# Designing a minibinder against the ribonuclease P protein

The target, the ribonuclease P protein component from Micrococcaceae: MLPKPHRLTASQDFSAVMRRGAKAGTSTVVAAVLISRPAAAGERWDASTVSWRCGFIVSKAVGNAVIRHRTTRRLRHIVADLIDSGTIELPRQARTEIVIRSLAESAQADHAALTADVHSGLRRSLVKAEKAEARAPN

The starting minibinder: QSLEEFQKRLDKPEDEGIAILKKLSDGQLERFKAVVKKKFDFKSEKVFKSLEAARKSGGKALGIFDDEMLEELRKIAQ

Predicted complex (target, then binder):
């Protein structure tokens, strides 16, 4: 289960991640990741500040309300497990915002397939997001 | 707290996207697939079976439409 401090809840945060985040798609999900630094450049993160949040987009393309709620619950467990186990390592000294967008095929995927896709999408989007946060020359 | 409102905002682009998709030529569809593949960095073409089905018969949507993706589709469809 995803703890409440790690839940992305505001619609503008969802929009920001979907617009500006690095994205990686699989057969069942698209992961979007936005990495940002604290307000002051070079300043270390406060250890008490939550460093990551995750939200889920499960549209009507996935199914009826029962199927959508079940899909959201499955994705919450998978993301929490991947991060808590250390399988997905998030960058230190940064805030990481994650949105997992389920595709129509997610409702039919078994647990192993959905987990592999979420893992692949998160890993690939994190790599790209870390490169983008490192700032391109201008 | 506004997650349901955000998700509802995605439903309208989905409906309009499907309507346009059904009218695409084969060439327009291939251009749209290339846009989608690049935008979401898909590694496999398998994801596009739903787009092909939707174009032929209005089949199940893939779940990829938002305002930005819809604008890309409109540009392709003219």
């Amino acid at each position: 289960m995803l703890p409440k401090p790690h839940r992305l809840t505001a619609s503008q945060d969802f929009s920001a991640v979907m617009r500006r985040g690095a994205k990686a798609g699989t057969s069942t999900v698209v992961a979007a990741v936005l990495i940002s630094r604290p307000a002051a450049a070079g300043e270390r993160w406060d250890a008490s500040t939550v460093s990551w949040r995750c939200g889920f987009i499960v549209s009507k393309a996935v199914g009826n309300a029962v199927i959508r709620h079940r899909t959201t619950r499955r994705l919450r467990h998978i993301v929490a497990d991947l991060i808590d186990s250390g399988t997905i390592e998030l960058p230190r000294q940064a805030r990481t915002e994650i949105v997992i967008r389920s595709l129509a095929e997610s409702a039919q995927a078994d647990h192993a397939a959905l987990t592999a896709d979420v893992h692949s999408g998160l890993r690939r989007s994190l790599v790209k997001a870390e490169k983008a946060e490192a700032r391109a020359p201008n | 707290q506004s997650l349901e409102e955000f998700q509802k905002r995605l439903d309208k682009p989905e409906d309009e996207g499907i309507a346009i998709l059904k009218k695409l030529s084969d060439g327009q569809l291939e251009r749209f697939k290339a846009v989608v593949k690049k935008k979401f960095d898909f590694k496999s073409e398998k994801v596009f079976k739903s787009l092909e089905a939707a174009r032929k018969s209005g089949g199940k949507a893939l779940g990829i439409f938002d305002d930005e993706m819809l604008e890309e589709l409109r540009k392709i469809a003219q």

The site is rich in lysine and arginine. The binder's first helix lies along target F14, I57 and K60. Its second helix and the following loop meet the target strand at K23 to G25 and reach R124 and K128, while a later loop runs past target R101 to A104. All structures and outcomes here come from computed predictions, not measurements.

## Round 1: D11->E + L62->Y + I64->Q

Binder D11 rests on target K60, L62 lies on L103 with a backbone hydrogen bond to A104, and I64 grazes R101 and L103. What happens to binding with these replacements?

It is predicted to get much weaker. E11 still meets target K60, but Y62 loses the backbone bond, and salt bridges to R101 and K128 vanish. The altered loop may sit poorly, though no single replacement can be blamed.

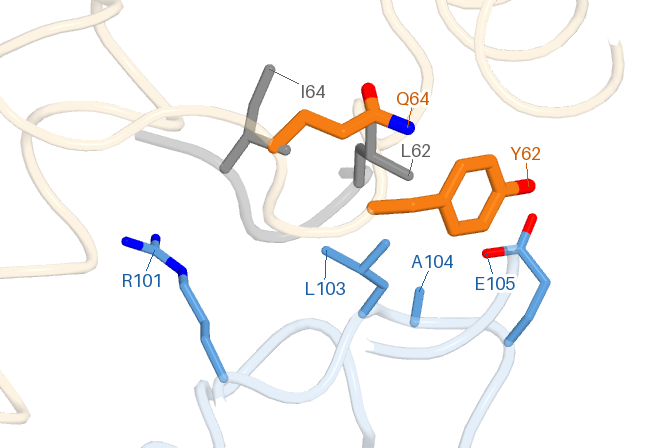
L62->Y and I64->Q near target R101, L103, A104 and E105, with old side chains gray, new ones orange and target residues blue. Dashes in these pictures mark polar contacts in a single prediction; the text counts only contacts that most of the models share.

## Round 2: P13->F + L29->F + R55->H

None of these binder residues touches the target consistently. Would the variant bind more weakly or more strongly?

Probably neither; the prediction is roughly equal. The new side chains also stay off the target, which may explain the tolerance. The starting design is kept.

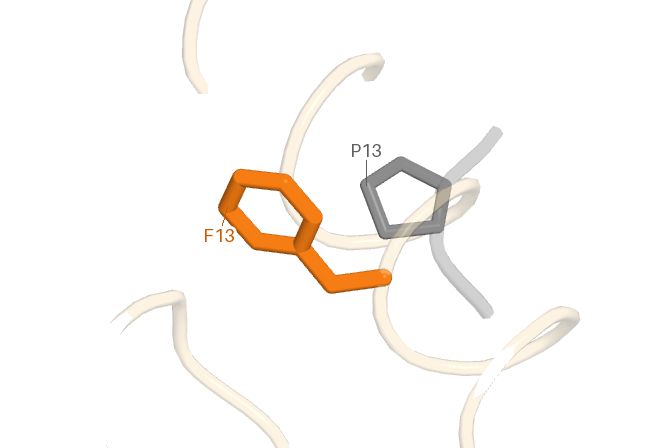
P13->F, with no target residue close enough to draw.

## Round 3: F42->H + V47->I

Binder F42 sits against target G25, T26, V30 and L103, while V47 skims T26 and L103. If the binder carried this pair, would binding strengthen?

No, it is expected to weaken sharply, and the model cannot place the binder reliably. Polar histidine may suit this largely nonpolar patch badly, but V47->I could also contribute.

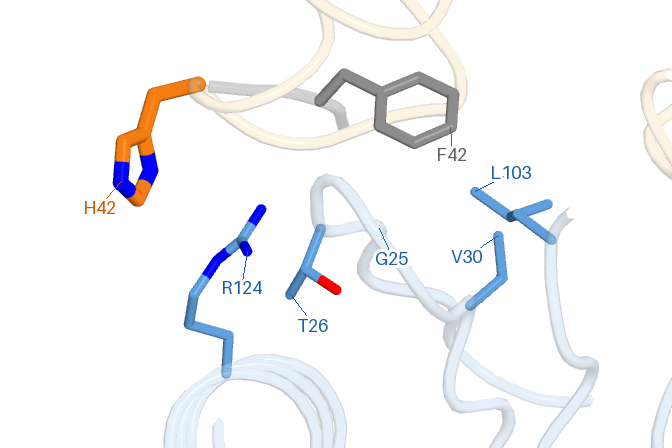
F42->H laid onto the earlier pose, beside target G25, T26, V30, L103 and R124.

## Round 4: F42->M

What happens if only binder F42, on that same patch, changes to methionine?

Predicted binding improves, making this the best design so far. M42 keeps target G25 and T26 but gives up V30 and L103, while binder S44 settles against target S27 and binder A61 against target A61. A flexible nonpolar chain may fit more easily than a rigid ring.

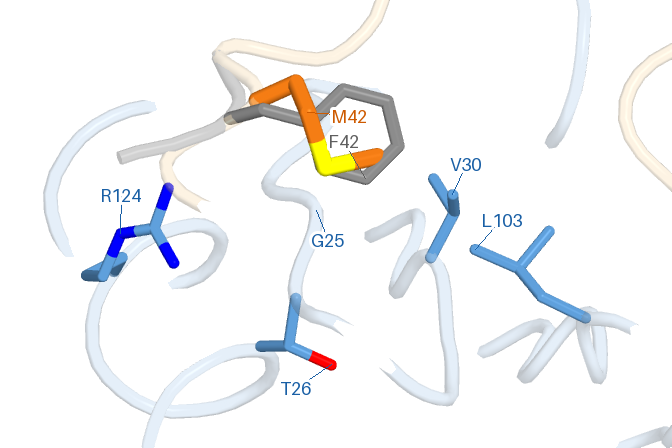
F42->M beside target G25, T26, V30, L103 and R124.

## Round 5: S2->N + Q7->S + K46->E

Binder S2 brushes target T9 and A10, Q7 brushes F56 to V58, and K46 leans on S27. Would this variant bind more weakly or more strongly than the best design so far?

More weakly, the model suggests. S7 gains a hydrogen bond to the target V58 backbone, but N2 and E46 make only glancing contact. Binder D41 loses its salt bridge to target K128, a possible cost.

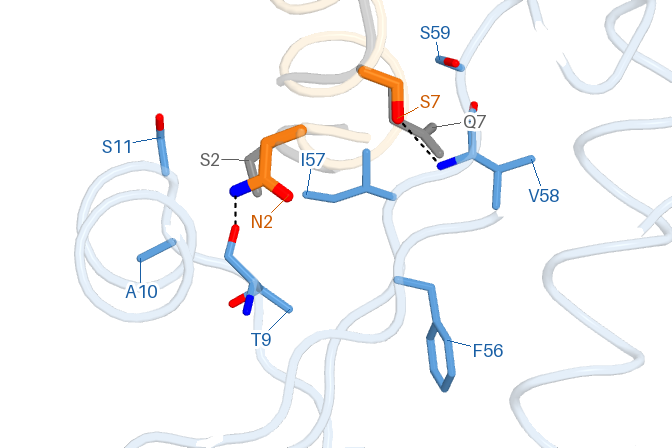
Q7->S and S2->N near target T9 to S11 and F56 to S59.

## Round 6: R9->E + F40->Y

Binder R9 grazes target S11 and S15, and F40 lies against K23 and V30, bonding backbone to backbone with G25. Would these replacements strengthen binding?

Yes, in the prediction, and both are carried forward. Y40 keeps the same contacts, E9 makes no lasting ones, and binder D11 gains a hydrogen bond to the target K60 backbone. Swapping positive charge for negative may suit this basic target, though the tyrosine could matter too.

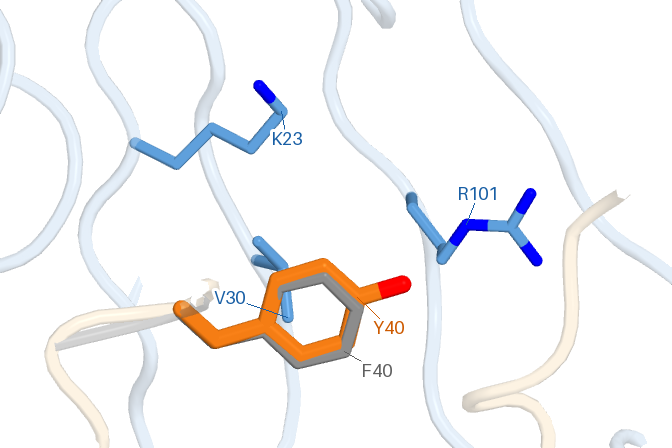
F40->Y beside target K23, V30 and R101.

## Round 7: K39->L

Binder K39 only just reaches target K23. What happens with leucine there?

Nothing really; computed binding is roughly unchanged. Leucine is just as peripheral, so removing the charge seems to matter little. K39 stays.

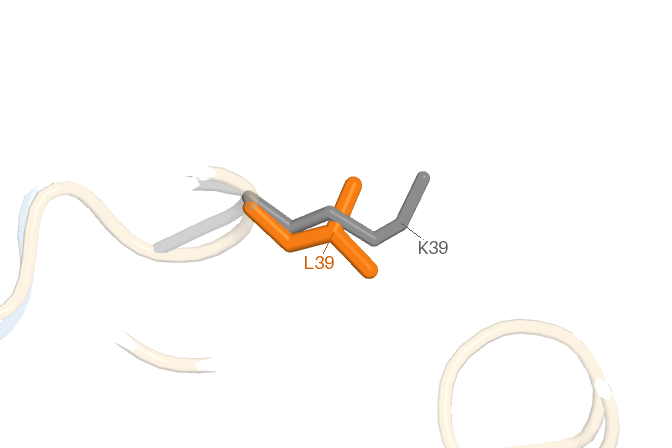
K39->L, with no target residue close enough to draw.

## Round 8: L3->I + K39->L + A61->H

Binder L3 rests on target F14, K39 grazes K23, and binder A61 meets target A61. Would this variant be weaker or stronger?

Much weaker, by prediction, with no dependable binding arrangement. K39->L was harmless alone, so suspicion falls on the other replacements or the combination.

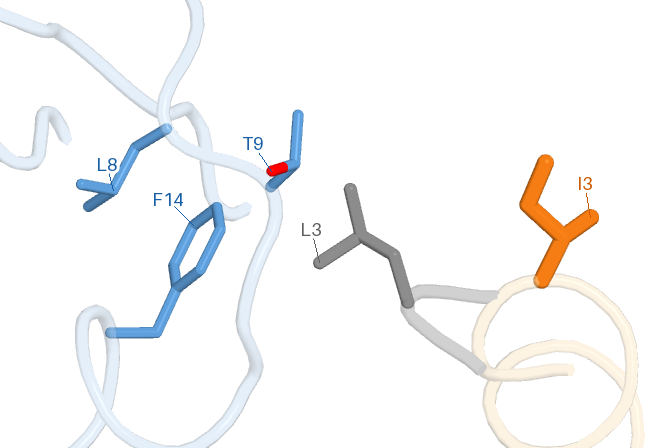
L3->I laid onto the earlier pose, near target L8, T9 and F14.

## Round 9: Y40->F + F65->Q

Binder Y40 holds target K23, G25 and V30, while F65 lightly touches R101. If the binder carried this pair, would binding strengthen?

No, predicted binding falls steeply and the binder's position becomes uncertain. Earlier designs accommodated F40, which casts suspicion on F65->Q. That ring may support the binder's own fold.

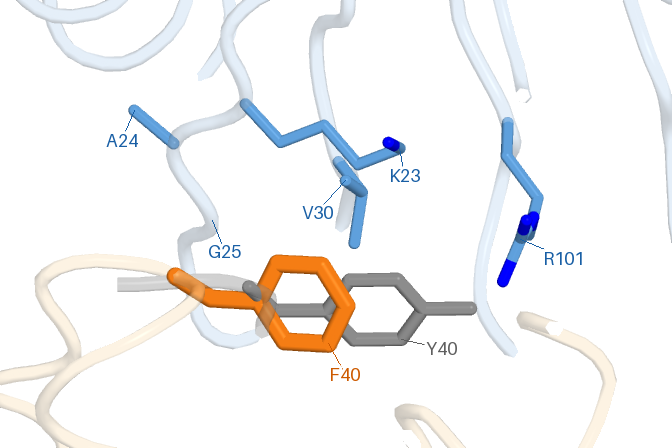
Y40->F beside target K23, A24, G25, V30 and R101.

## Round 10: G63->Q

The backbone of binder G63 hydrogen-bonds to target R101. What happens with glutamine there?

Modelled binding gets far weaker. Q63 reaches target S59, A61 and L103, but the R101 bond goes, and binder D11 and D15 lose their hold on K60. A side chain here probably pushes the first helix away from that lysine.

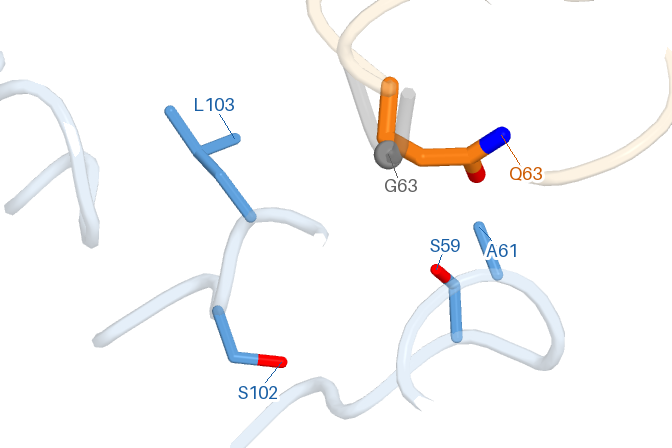
G63->Q among target S59, A61, S102 and L103.

## Round 11: Q1->T + K39->Y + G63->Y

Binder Q1 and K39 brush target S11 and K23 respectively, and G63 bonds to R101. Would this variant be weaker or stronger?

Far weaker, the prediction says. T1 remains marginal, Y39 leans on target K23, and Y63 meets S59 while keeping the R101 bond. Yet binder D11 and D15 again lose their polar links to target K60, consistent with crowding at position 63.

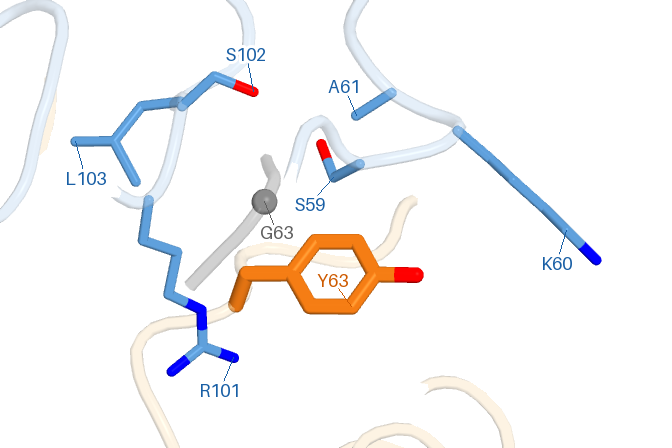
G63->Y near target S59 to A61 and R101 to L103.

## Round 12: M42->Y + L51->R + G63->L

Binder M42 covers target G25 and T26, L51 has no regular partner, and G63 bonds to R101. Would these replacements strengthen binding?

No, a large loss is predicted. Y42 adds a hydrogen bond to the target T26 backbone and R51 stays off the target, but L63 drops the R101 bond. Binder D11 also loses its bond to target K60, so removing glycine is again a plausible cause.

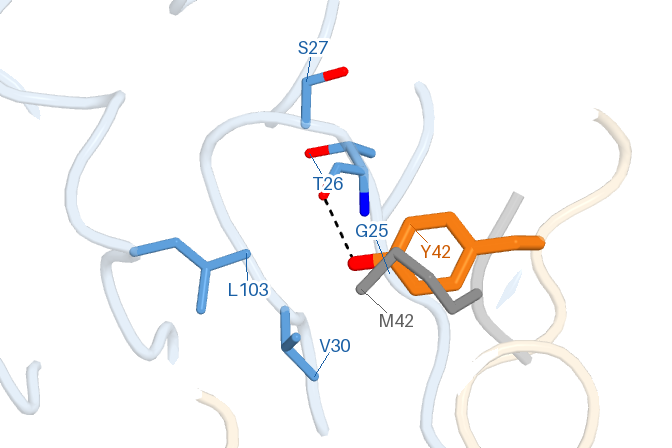
M42->Y beside target G25, T26, S27, V30 and L103.

## Round 13: Y40->R + K43->D + L62->F

Binder Y40 lies on target K23 and V30, K43 lies on R124, and L62 bonds to the A104 backbone. What happens with these replacements?

Binding is expected to weaken greatly. F62 keeps the backbone bond, but R40 leaves target V30 and brings positive charge beside K23. D43 loses touch with target R124 despite their opposite charges. Repulsion and lost packing may both contribute.

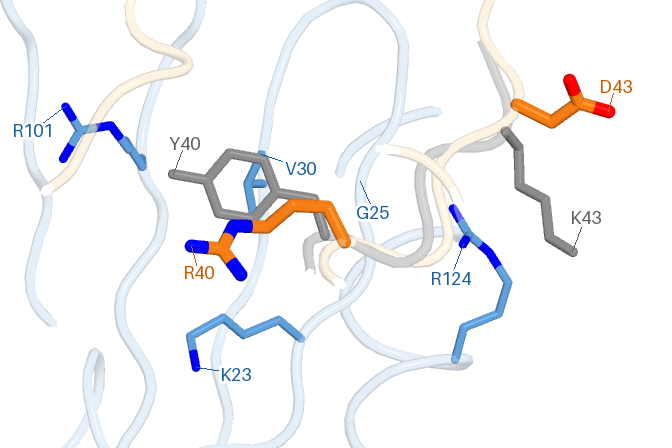
Y40->R and K43->D near target K23, G25, V30, R101 and R124.

## Round 14: E14->D + K46->M + L62->F

Binder E14 skims target K60 and A61, K46 skims S27 and E105, and L62 bonds to A104. Would this variant be weaker or stronger?

Much weaker, according to the model. The shorter D14 falls out of contact, M46 settles on target S27 and E105, and F62 keeps its bond. Binder D41 loses its salt bridge to target K128. Every variant with a ring at 62 has fared badly, though always alongside other replacements.

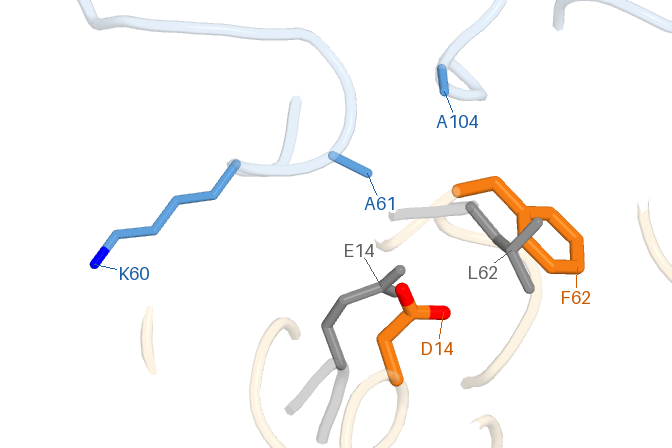
L62->F and E14->D near target K60, A61 and A104.

## Round 15: K46->A

Binder K46 makes only light contact with target S27 and E105. Would alanine strengthen binding?

No, predicted binding stays about the same. A46 still grazes target S27, suggesting the long charged chain adds little. K46 is kept.

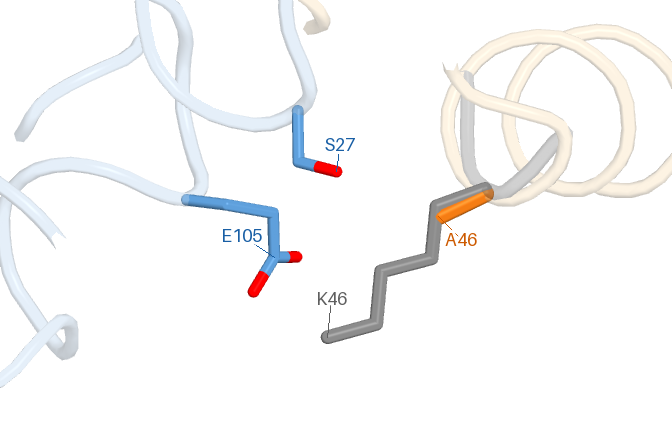
K46->A near target S27 and E105.

## Round 16: L10->I + A53->E + A61->H

Binder L10 rests on target I57, A53 is off the interface, and binder A61 meets target A61. What happens with these replacements?

Predicted binding improves, and all three are carried forward. I10 spreads across target I57, V58 and S59, H61 adds contact with K60, and binder Q7 bonds to the V58 backbone. E53 stays off the target but adds complementary charge. Closer packing around target I57 to A61 may explain the gain, and H61 by itself seems an unlikely cause of the loss in round 8.

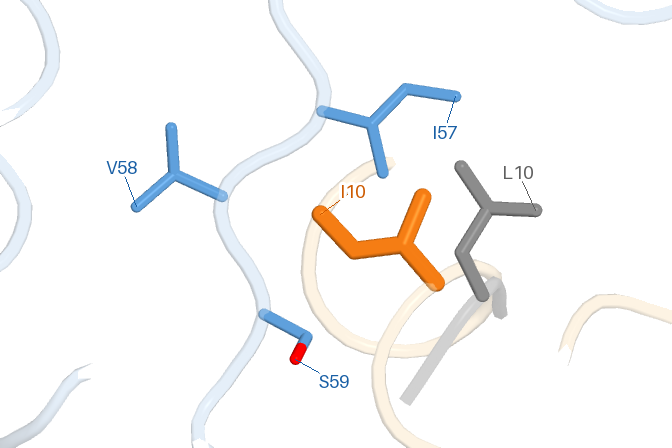
L10->I against target I57, V58 and S59.

## Round 17: I10->Q + K46->N + I64->Y

Binder I10 covers target I57 to S59, K46 rests on E105, and I64 grazes R101 and L103. Would this variant be weaker or stronger?

Far weaker, in the prediction. Y64 leans on target L103, but Q10 keeps only I57, N46 loses contact, and binder S44 loses its hydrogen bond to S27. Polar glutamine may be a poor match for this nonpolar spot, though its effect is not isolated.

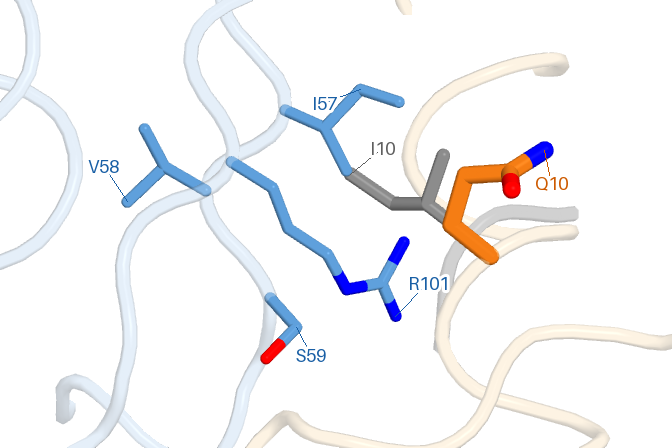
I10->Q near target I57, V58, S59 and R101.

## The resulting design

The best overall comes from round 16: QSLEEFQKEIDKPEDEGIAILKKLSDGQLERFKAVVKKKYDMKSEKVFKSLEEARKSGGKHLGIFDDEMLEELRKIAQ

It carries R9->E + L10->I + F40->Y + F42->M + A53->E + A61->H. Its interface is modelled with confidence, and it is predicted to bind far better than the start.

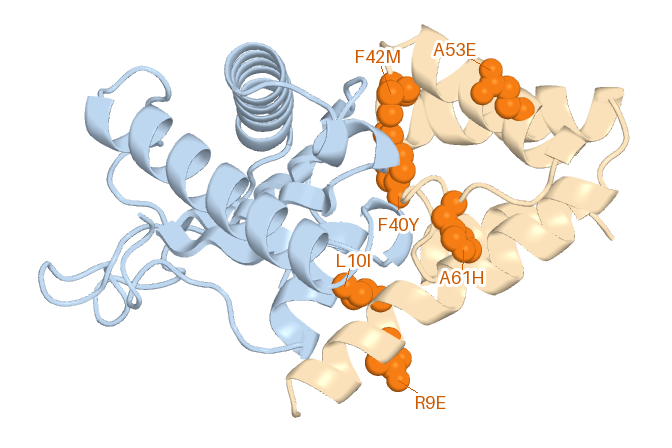
The whole final complex, with the target pale blue, the binder pale orange and side chains that differ from the start as orange spheres.

## What does this target want from a binder?

The predictions favor nonpolar packing flanked by acidic side chains. On the binder's first helix, that means F6 on target F14, isoleucine at 10 along I57 to S59, and aspartates at 11 and 15 beside K60. Further along, they favor an aromatic binder residue 40 on target K23 and V30, D41 pairing with R124 and K128, and flexible methionine at 42 over G25 and T26. Backbone hydrogen bonds tie binder 40 and 41 to target G25, 62 to A104, and 63 to R101. Histidine fits at binder 61, while 39 and 46 tolerate leucine and alanine respectively.

The clearest thing to avoid is replacing binder G63, where added contacts come at the expense of the hold on target K60. With less certainty, since these replacements came in groups, the predictions also disfavor rings at binder 62, arginine at 40, histidine at 42, and glutamine at 10 or 65.